# Mutating a minibinder against riboflavin kinase

The target is riboflavin kinase from the Patescibacteria group, possibly a single domain of the protein. The binding site combines helices, loops and a small stretch of strand, and mixes charged, polar and hydrophobic side chains.

Target sequence: MFTTPIIFSGRVERGEGMARRLGCPTANLAVQEGTVIPALGVYVGETEFASRWYPSLVCVNDGRDGSHLKVEVHLLHRDVDELEGSLLVVRLFEKIRDLLPWEDEDHMSRVITQDLRQADEWFKATAEHRPA

Starting minibinder, 79 residues: MPEKEKTWKEVLNMSEEELREYFKENPIVESRQKLLKRKYKLKRKEKAGEASEEEREELKVIKKSSKLIYRIFDELARQ

A model of the two together, with the target as the first chain:
């Protein structure tokens, strides 16, 4: 867990992600150029929407060609479609894994299941130590 | 061995009280993921005009159940 969370903001863009097909729908976040974001990977964090923080799984990646930073947010306890068009603030607590190359739907579904399990466990284990 | 999480069929058959008790101890990661996968598949079929009458009815039930599950889980996570 980071000693101080990495915090950034961005507006939700329309987009279609493969993760929706795998049961992990995400909101795509357009971050401003020059935003300091950590290394590529999958993180546990929280997303602020309507003055409340929601447990999140956050993927930081560089897209198909590696030239454009992409941030995808999944809310563990809320429908991400409610976020469309909104400005979000995201805080990242810990990287749980590096990005993995695409293989097939069954393999990627199992990877996402493990990500979701790790996130659920992380939030349960850290409930006493997270910011209000 | 740890008990497996409930399937989406099992979740669809649970009462609200049963769901609240279950979620207090066992967040339903795999069942939630499977439910969302099925929901997305059926929404795609409906948009394409390929959903049967049974599949359209299933989608209505899934939408209702997923809203209930998210509401309960969100409420418990805030305690």

All structures and binding effects described here come from a structure prediction model, and none has been measured in a laboratory. Each mutant is made from the running best and compared with it, beginning with the starting design. Mutations are always in the binder, and target residues are identified as such.

## 1. F73L

Set against the running best, the F73L mutant is predicted to bind far better. In helix 4, leucine rests against target H77 just as phenylalanine does, while neighbouring binder D74 gains a salt bridge with target R78. The smaller side chain may let the helix settle more comfortably against this loop. F73L is carried forward.

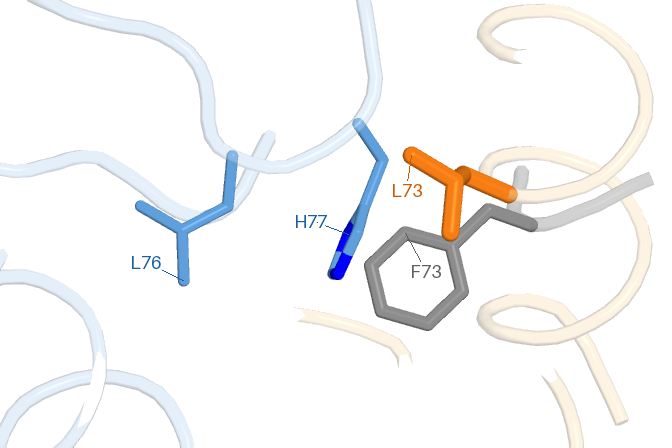
F73L beside target L76 and H77, with the old side chain in gray, the new one in orange and target residues in blue. These views use one predicted model apiece and draw its polar contacts as dashes; the text follows the consensus of the predictions, so the two can differ.

## 2. R32W+K37W+R44D

For R32W+K37W+R44D, predicted affinity declines steeply. All three positions lie in helix 3. W32 exchanges hydrogen bonds to target H74 and the L76 backbone for contact with target H77 and R78. W37 moves to target R21, giving up target L22 and a salt bridge with target E105. D44 forms salt bridges with target R20 and R21 but approaches the like-charged target E16. The pose shifts, and no single mutation can be blamed.

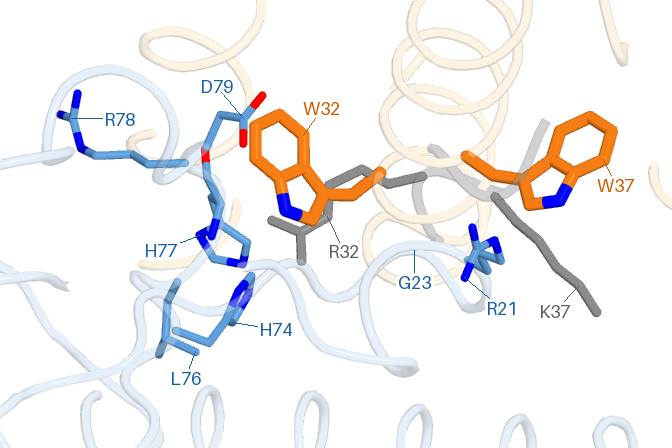
R32W and K37W among target R21, G23, H74, L76, H77 and R78.

## 3. R78W

Predicted affinity annotation (R78W): decline from the running best. Binder R78, at the end of helix 4, lies against target R52 despite their shared positive charge. Tryptophan leaves that contact and only grazes target P55, and the salt bridge from binder D74 to target R78 disappears. Relieving the like-charge pairing apparently does not repay the lost contacts.

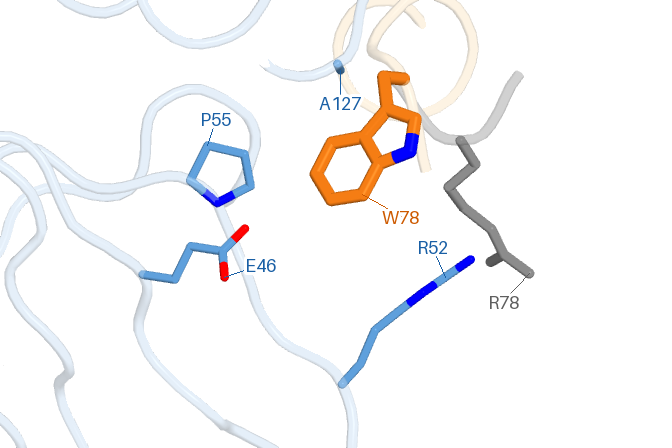
R78W with target E46, R52, P55 and A127.

## 4. E30F

Mutant: E30F; predicted classification: strongly affinity-reducing. E30, in helix 3, sits against target T113. With phenylalanine there, the model cannot place the binder reliably, so the new contacts are unknown. A bulky hydrophobic ring may be a poor match for this polar spot.

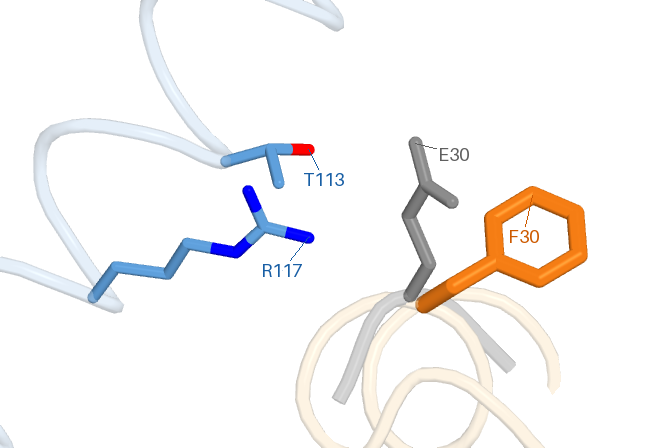
E30F with target T113 and R117.

## 5. Q33R

Computationally, the binder carrying Q33R binds more favorably than the running best. This helix 3 position keeps its hydrogen bond to the backbone of target L22 and its contact with target G23. Arginine also retains the hydrogen bond to target T113, and bonds to the side chain of target S109 instead of its backbone. Its length and multiple donors plausibly help it span the gap. Nearby, binder E30 gains a hydrogen bond to target T113. Q33R joins F73L in the running best.

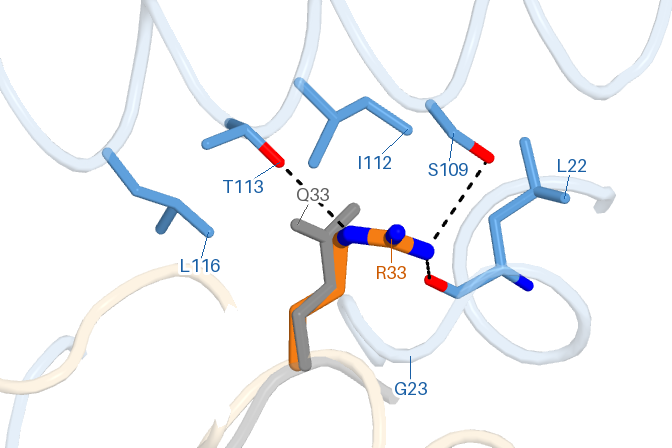
Q33R among target L22, G23, S109 and T113.

## 6. S65V

The S65V mutant is set against the running best, and its modelled binding is indistinguishable. Neither serine nor valine at this helix 4 position makes lasting contact with the target. Elsewhere, binder I28 takes over target L116, R117 and D120 from binder P27 and V29, with no evident net benefit. The mutation is not kept.

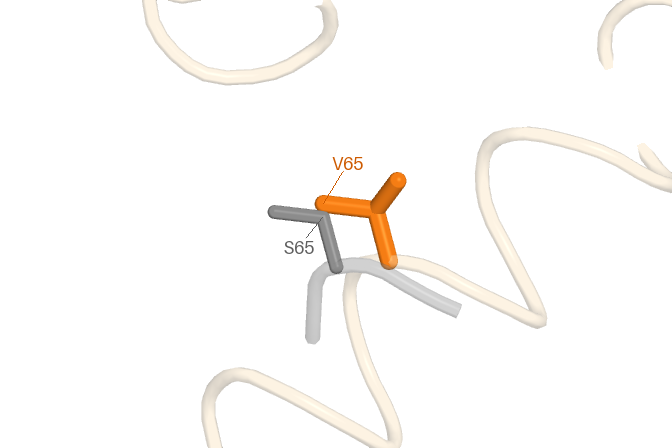
S65V, with no target residue near enough to be drawn.

## 7. V29S+S31G+V61R

For V29S+S31G+V61R, predicted affinity improves. V29, in the loop before helix 3, leans on target L116 and R117. Serine releases them, and binder I28 covers both along with target D120. Positions 31 (helix 3) and 61 (helix 4) have no persistent target contact before or after. A similar handover to I28 brings no gain in mutant 6, so the contacts do not clearly explain this result. All three mutations are carried forward, with their separate contributions unknown.

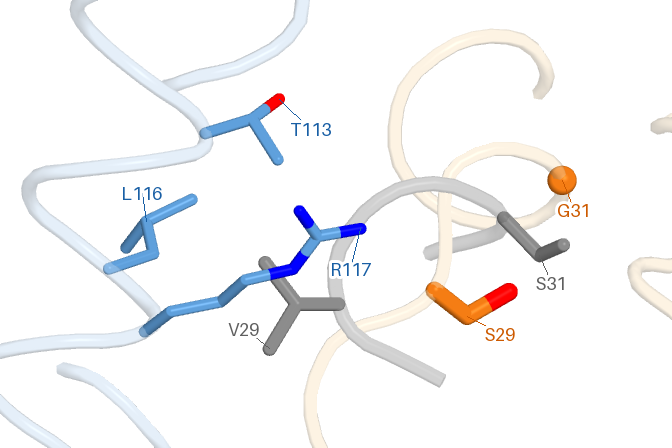
V29S and S31G with target T113, L116 and R117.

## 8. I28W+Y40D+D74Q

Predicted affinity annotation (I28W+Y40D+D74Q): large decline from the running best. In the loop, W28 keeps isoleucine's partners and also reaches target L76 and H77. In helix 3, Y40 hydrogen bonds to target R20 and D81 and lies against target P25, whereas the short D40 only contacts target R20. In helix 4, Q74 trades a salt bridge with target R52 for a hydrogen bond to the backbone of target H77. Any of these changes could contribute to the loss.

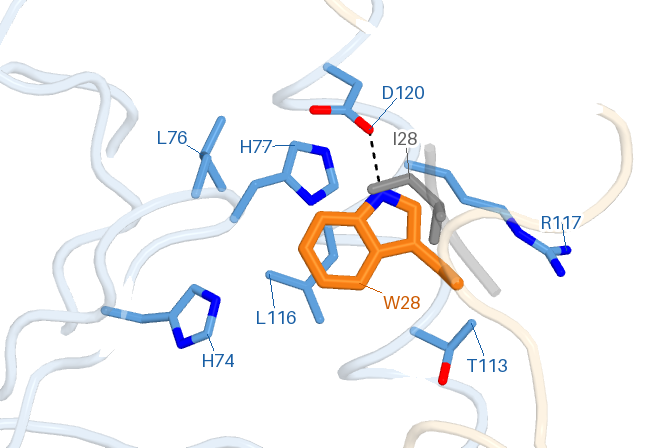
I28W among target L76, H77, L116, R117 and D120.

## 9. R33A+K37Y+Y70W

Mutant: R33A+K37Y+Y70W; predicted classification: strongly affinity-reducing. In the running best, R33 hydrogen bonds to target L22 and S109, K37 pairs with target E105, and Y70 in helix 4 lies along target R78 and D79. The mutant has no dependable modelled position. Removing the polar links of helix 3 is a plausible cause, though the larger ring at position 70 cannot be ruled out.

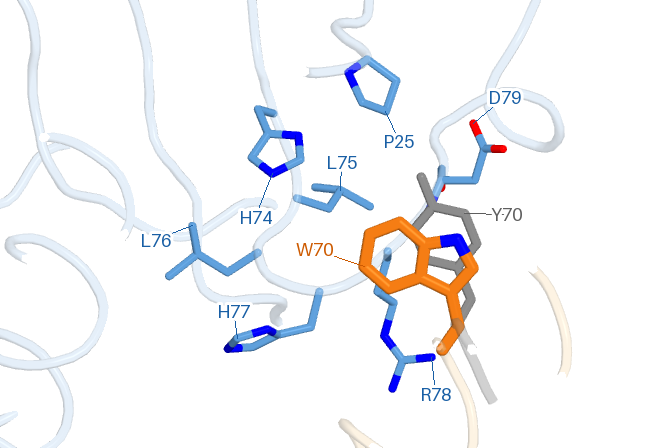
Y70W with target P25, H77, R78 and D79.

## 10. K37E

Computationally, the binder carrying K37E binds much less favorably than the running best. Lysine in helix 3 offers a hydrocarbon stem to target L22 and a positive tip to target E105. The mutant's placement is too uncertain to read contacts from, but reversing the charge would be expected to turn that salt bridge into repulsion.

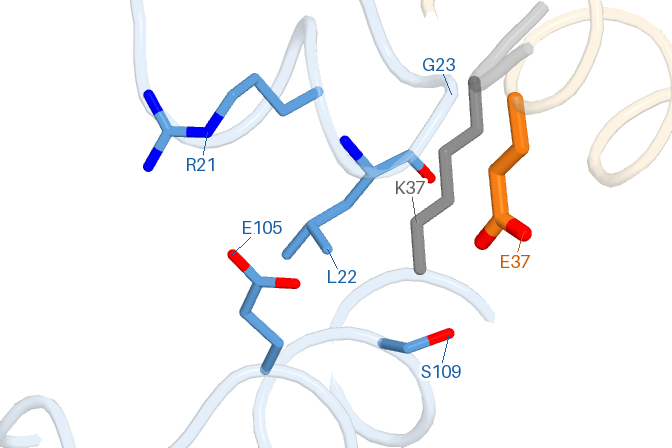
K37E with target R21, L22, E105 and S109.

## 11. L36M+Y40Q+D74S

Compared with the running best, L36M+Y40Q+D74S shows far inferior predicted binding. The mutations alter L36, which touches target G23 from helix 3, remove the Y40 ring from target R20, P25 and D81, and take away the D74 charge that pairs with target R52. No trustworthy arrangement of the complex emerges. Positions 40 and 74 also change in mutant 8, but neither mutant isolates them.

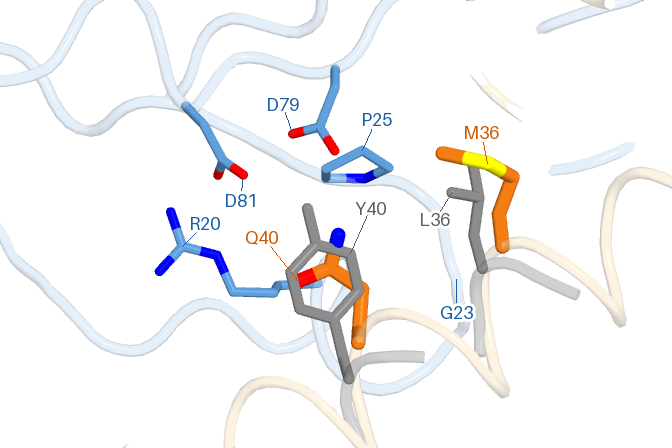
Y40Q and L36M with target R20, G23, P25, D79 and D81.

## 12. I28E+R32N+R33A

For I28E+R32N+R33A, computed affinity falls sharply. Beforehand, I28 covers target L116, R117 and D120, R32 brushes target L76, and R33 links target L22 and S109. Afterwards, the model cannot settle on where the binder sits. Putting a charge on a hydrophobic contact while removing neighbouring arginines probably disturbs the start of helix 3 in several ways.

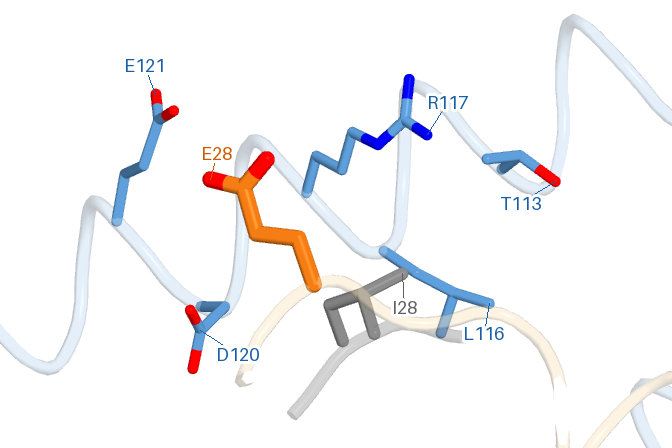
I28E, with the mutant laid onto the earlier design's pose, near target L116, R117 and D120.

## 13. R32E

Predicted affinity annotation (R32E): large decline from the running best. R32 in helix 3 makes only glancing contact with target L76, and the mutant's pose is unreliable, so direct contacts do not explain so large a loss. The charge reversal may affect longer-range electrostatics or the binder's own structure.

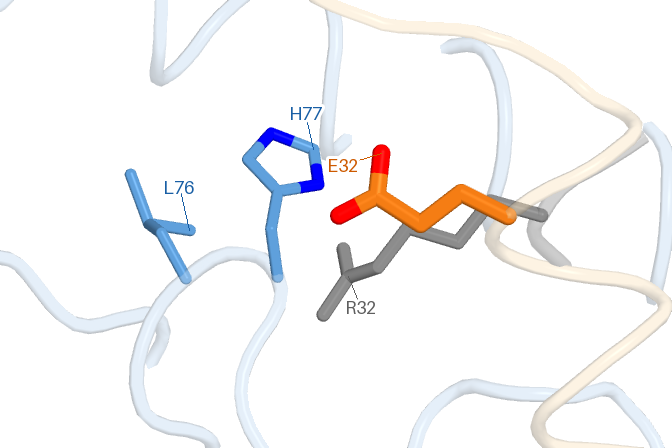
R32E beside target L76 and H77.

## 14. L73Y

Mutant: L73Y; predicted classification: affinity-reducing. Tyrosine still meets target H77, but farther along helix 4, binder A77 loses target H77 and binder R78 loses target R52. Both phenylalanine and tyrosine fare worse than leucine here, suggesting that an aromatic ring hinders the seating of the helix.

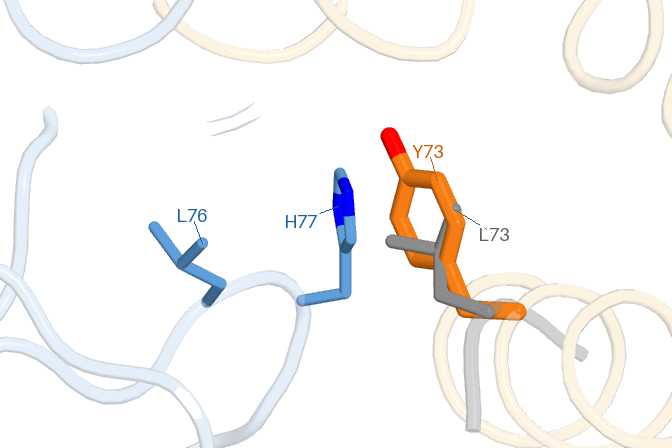
L73Y beside target L76 and H77.

## 15. E30R

Computationally, the binder carrying E30R binds far less favorably than the running best. Glutamate in helix 3 rests on target T113 and hydrogen bonds to it, while arginine only skims target R110 and T113. Binder R33 picks up a hydrogen bond to target T113, evidently without making up the loss. Arginine cannot accept a hydrogen bond as glutamate does, and its charge may be unwelcome near the target's arginines.

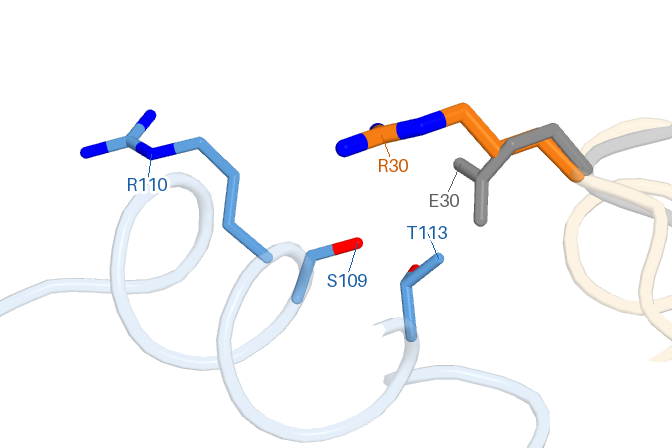
E30R with target S109, R110 and T113.

## 16. R33A

When R33A is set against the running best, its predicted binding is far inferior. Alanine loses the hydrogen bonds to target S109 and the target L22 backbone, and scarcely reaches target G23. Binder E30 also loses its bond to target T113. New contacts from binder L36 and K37 do not compensate, suggesting that helix 3 needs a long polar side chain here. This mutation alone could account for the losses in mutants 9 and 12.

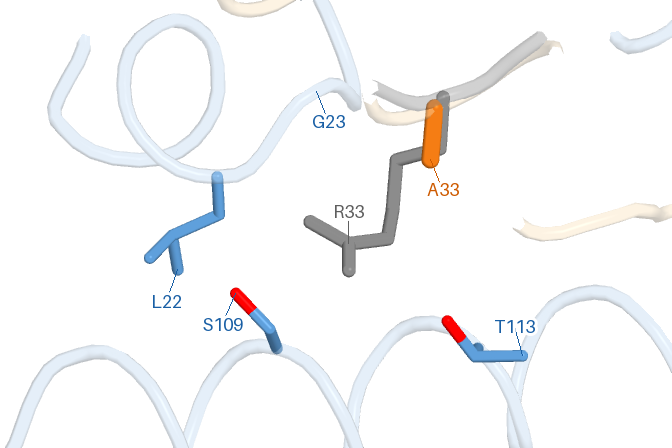
R33A among target L22, G23, S109 and T113.

## 17. E30F

For E30F, now made on the current running best, predicted affinity again declines steeply. This time the contacts can be read: the ring lies against target T113 but cannot form glutamate's hydrogen bond. As in mutant 15, binder R33 bonds to that threonine instead. Together, the substitutions at position 30 suggest that the acidic group matters more than simply filling the space.

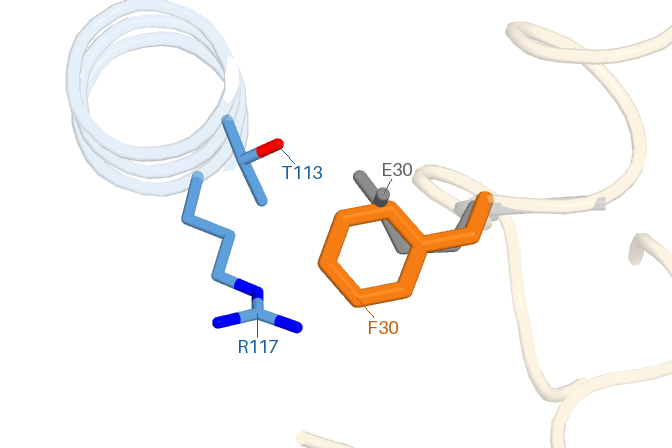
E30F beside target T113 and R117.

## 18. I28W

Predicted affinity annotation (I28W): large decline from the running best. Tryptophan in the loop retains target L116, R117 and D120 and adds target L76 and H77, while binder K37 loses contact with target L22. The bulky ring may nudge helix 3 out of its preferred position despite touching more of the target. I28W is thus sufficient for a loss like that of mutant 8, leaving the effects of Y40D and D74Q unresolved.

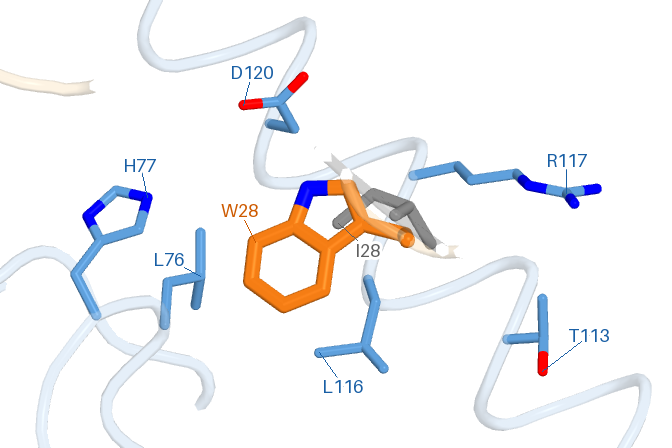
I28W with target L76, H77, L116, R117 and D120.

## 19. I28E

Mutant: I28E; predicted classification: strongly affinity-reducing. E28 still touches target L116 and gains hydrogen bonds to target H77 and, through its own backbone, target R117. However, it brings a negative charge close to target D120. Binder E30 loses its bond to target T113, and binder R33 loses those to target L22 and S109. The new polar contacts seem to come at the expense of more valuable ones on helix 3.

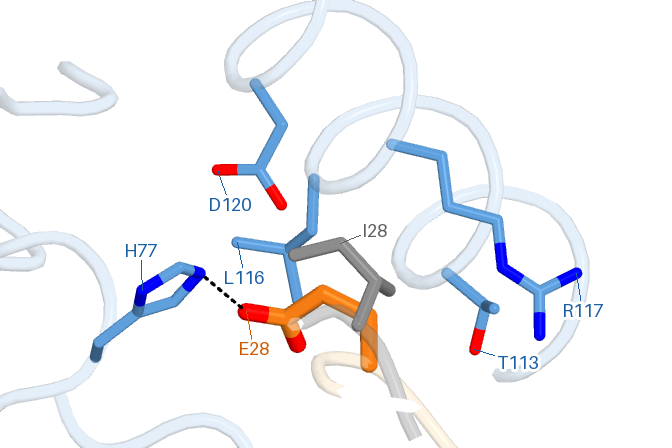
I28E among target H77, T113, L116, R117 and D120.

## The final design

The overall best is mutant 7, which carries V29S+S31G+Q33R+V61R+F73L. It is predicted to bind far better than the starting design, and its interface is modelled with confidence.

Final sequence: MPEKEKTWKEVLNMSEEELREYFKENPISEGRRKLLKRKYKLKRKEKAGEASEEEREELKRIKKSSKLIYRILDELARQ

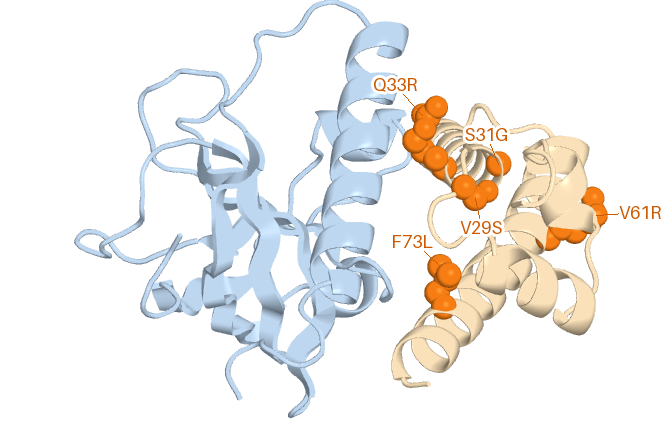
The whole final complex, with the target in pale blue, the binder in pale orange and side chains that differ from the start as orange spheres.

## What this target wants from a binder

The predictions favor an interface carried by helix 3 and the loop before it. Position 28 suits a medium-sized hydrophobic residue such as isoleucine against target L116, R117 and D120. Position 30 favors glutamate, hydrogen bonded to target T113. Position 33 needs a long hydrogen-bond donor between target L22 and S109, with arginine ahead of glutamine. Position 37 favors lysine opposite target E105, and R32 is worth retaining despite its slight direct contact.

On helix 4, the predictions prefer leucine to an aromatic ring at position 73, against target H77, and arginine to tryptophan at position 78. The final model also places Y40 among target R20, P25 and D81, and pairs binder K39, K43 and D74 with target D79, D81 and R52, respectively, although no mutant tests these individually.

The changes to avoid, according to the predictions, are charge reversal at 30, 32 or 37, an acid at 28, shortening 33 to alanine, and bulky rings at 28, 30, 73 or 78. Extra contacts at one position offer little predicted benefit when they disturb the hold of helix 3 on the target.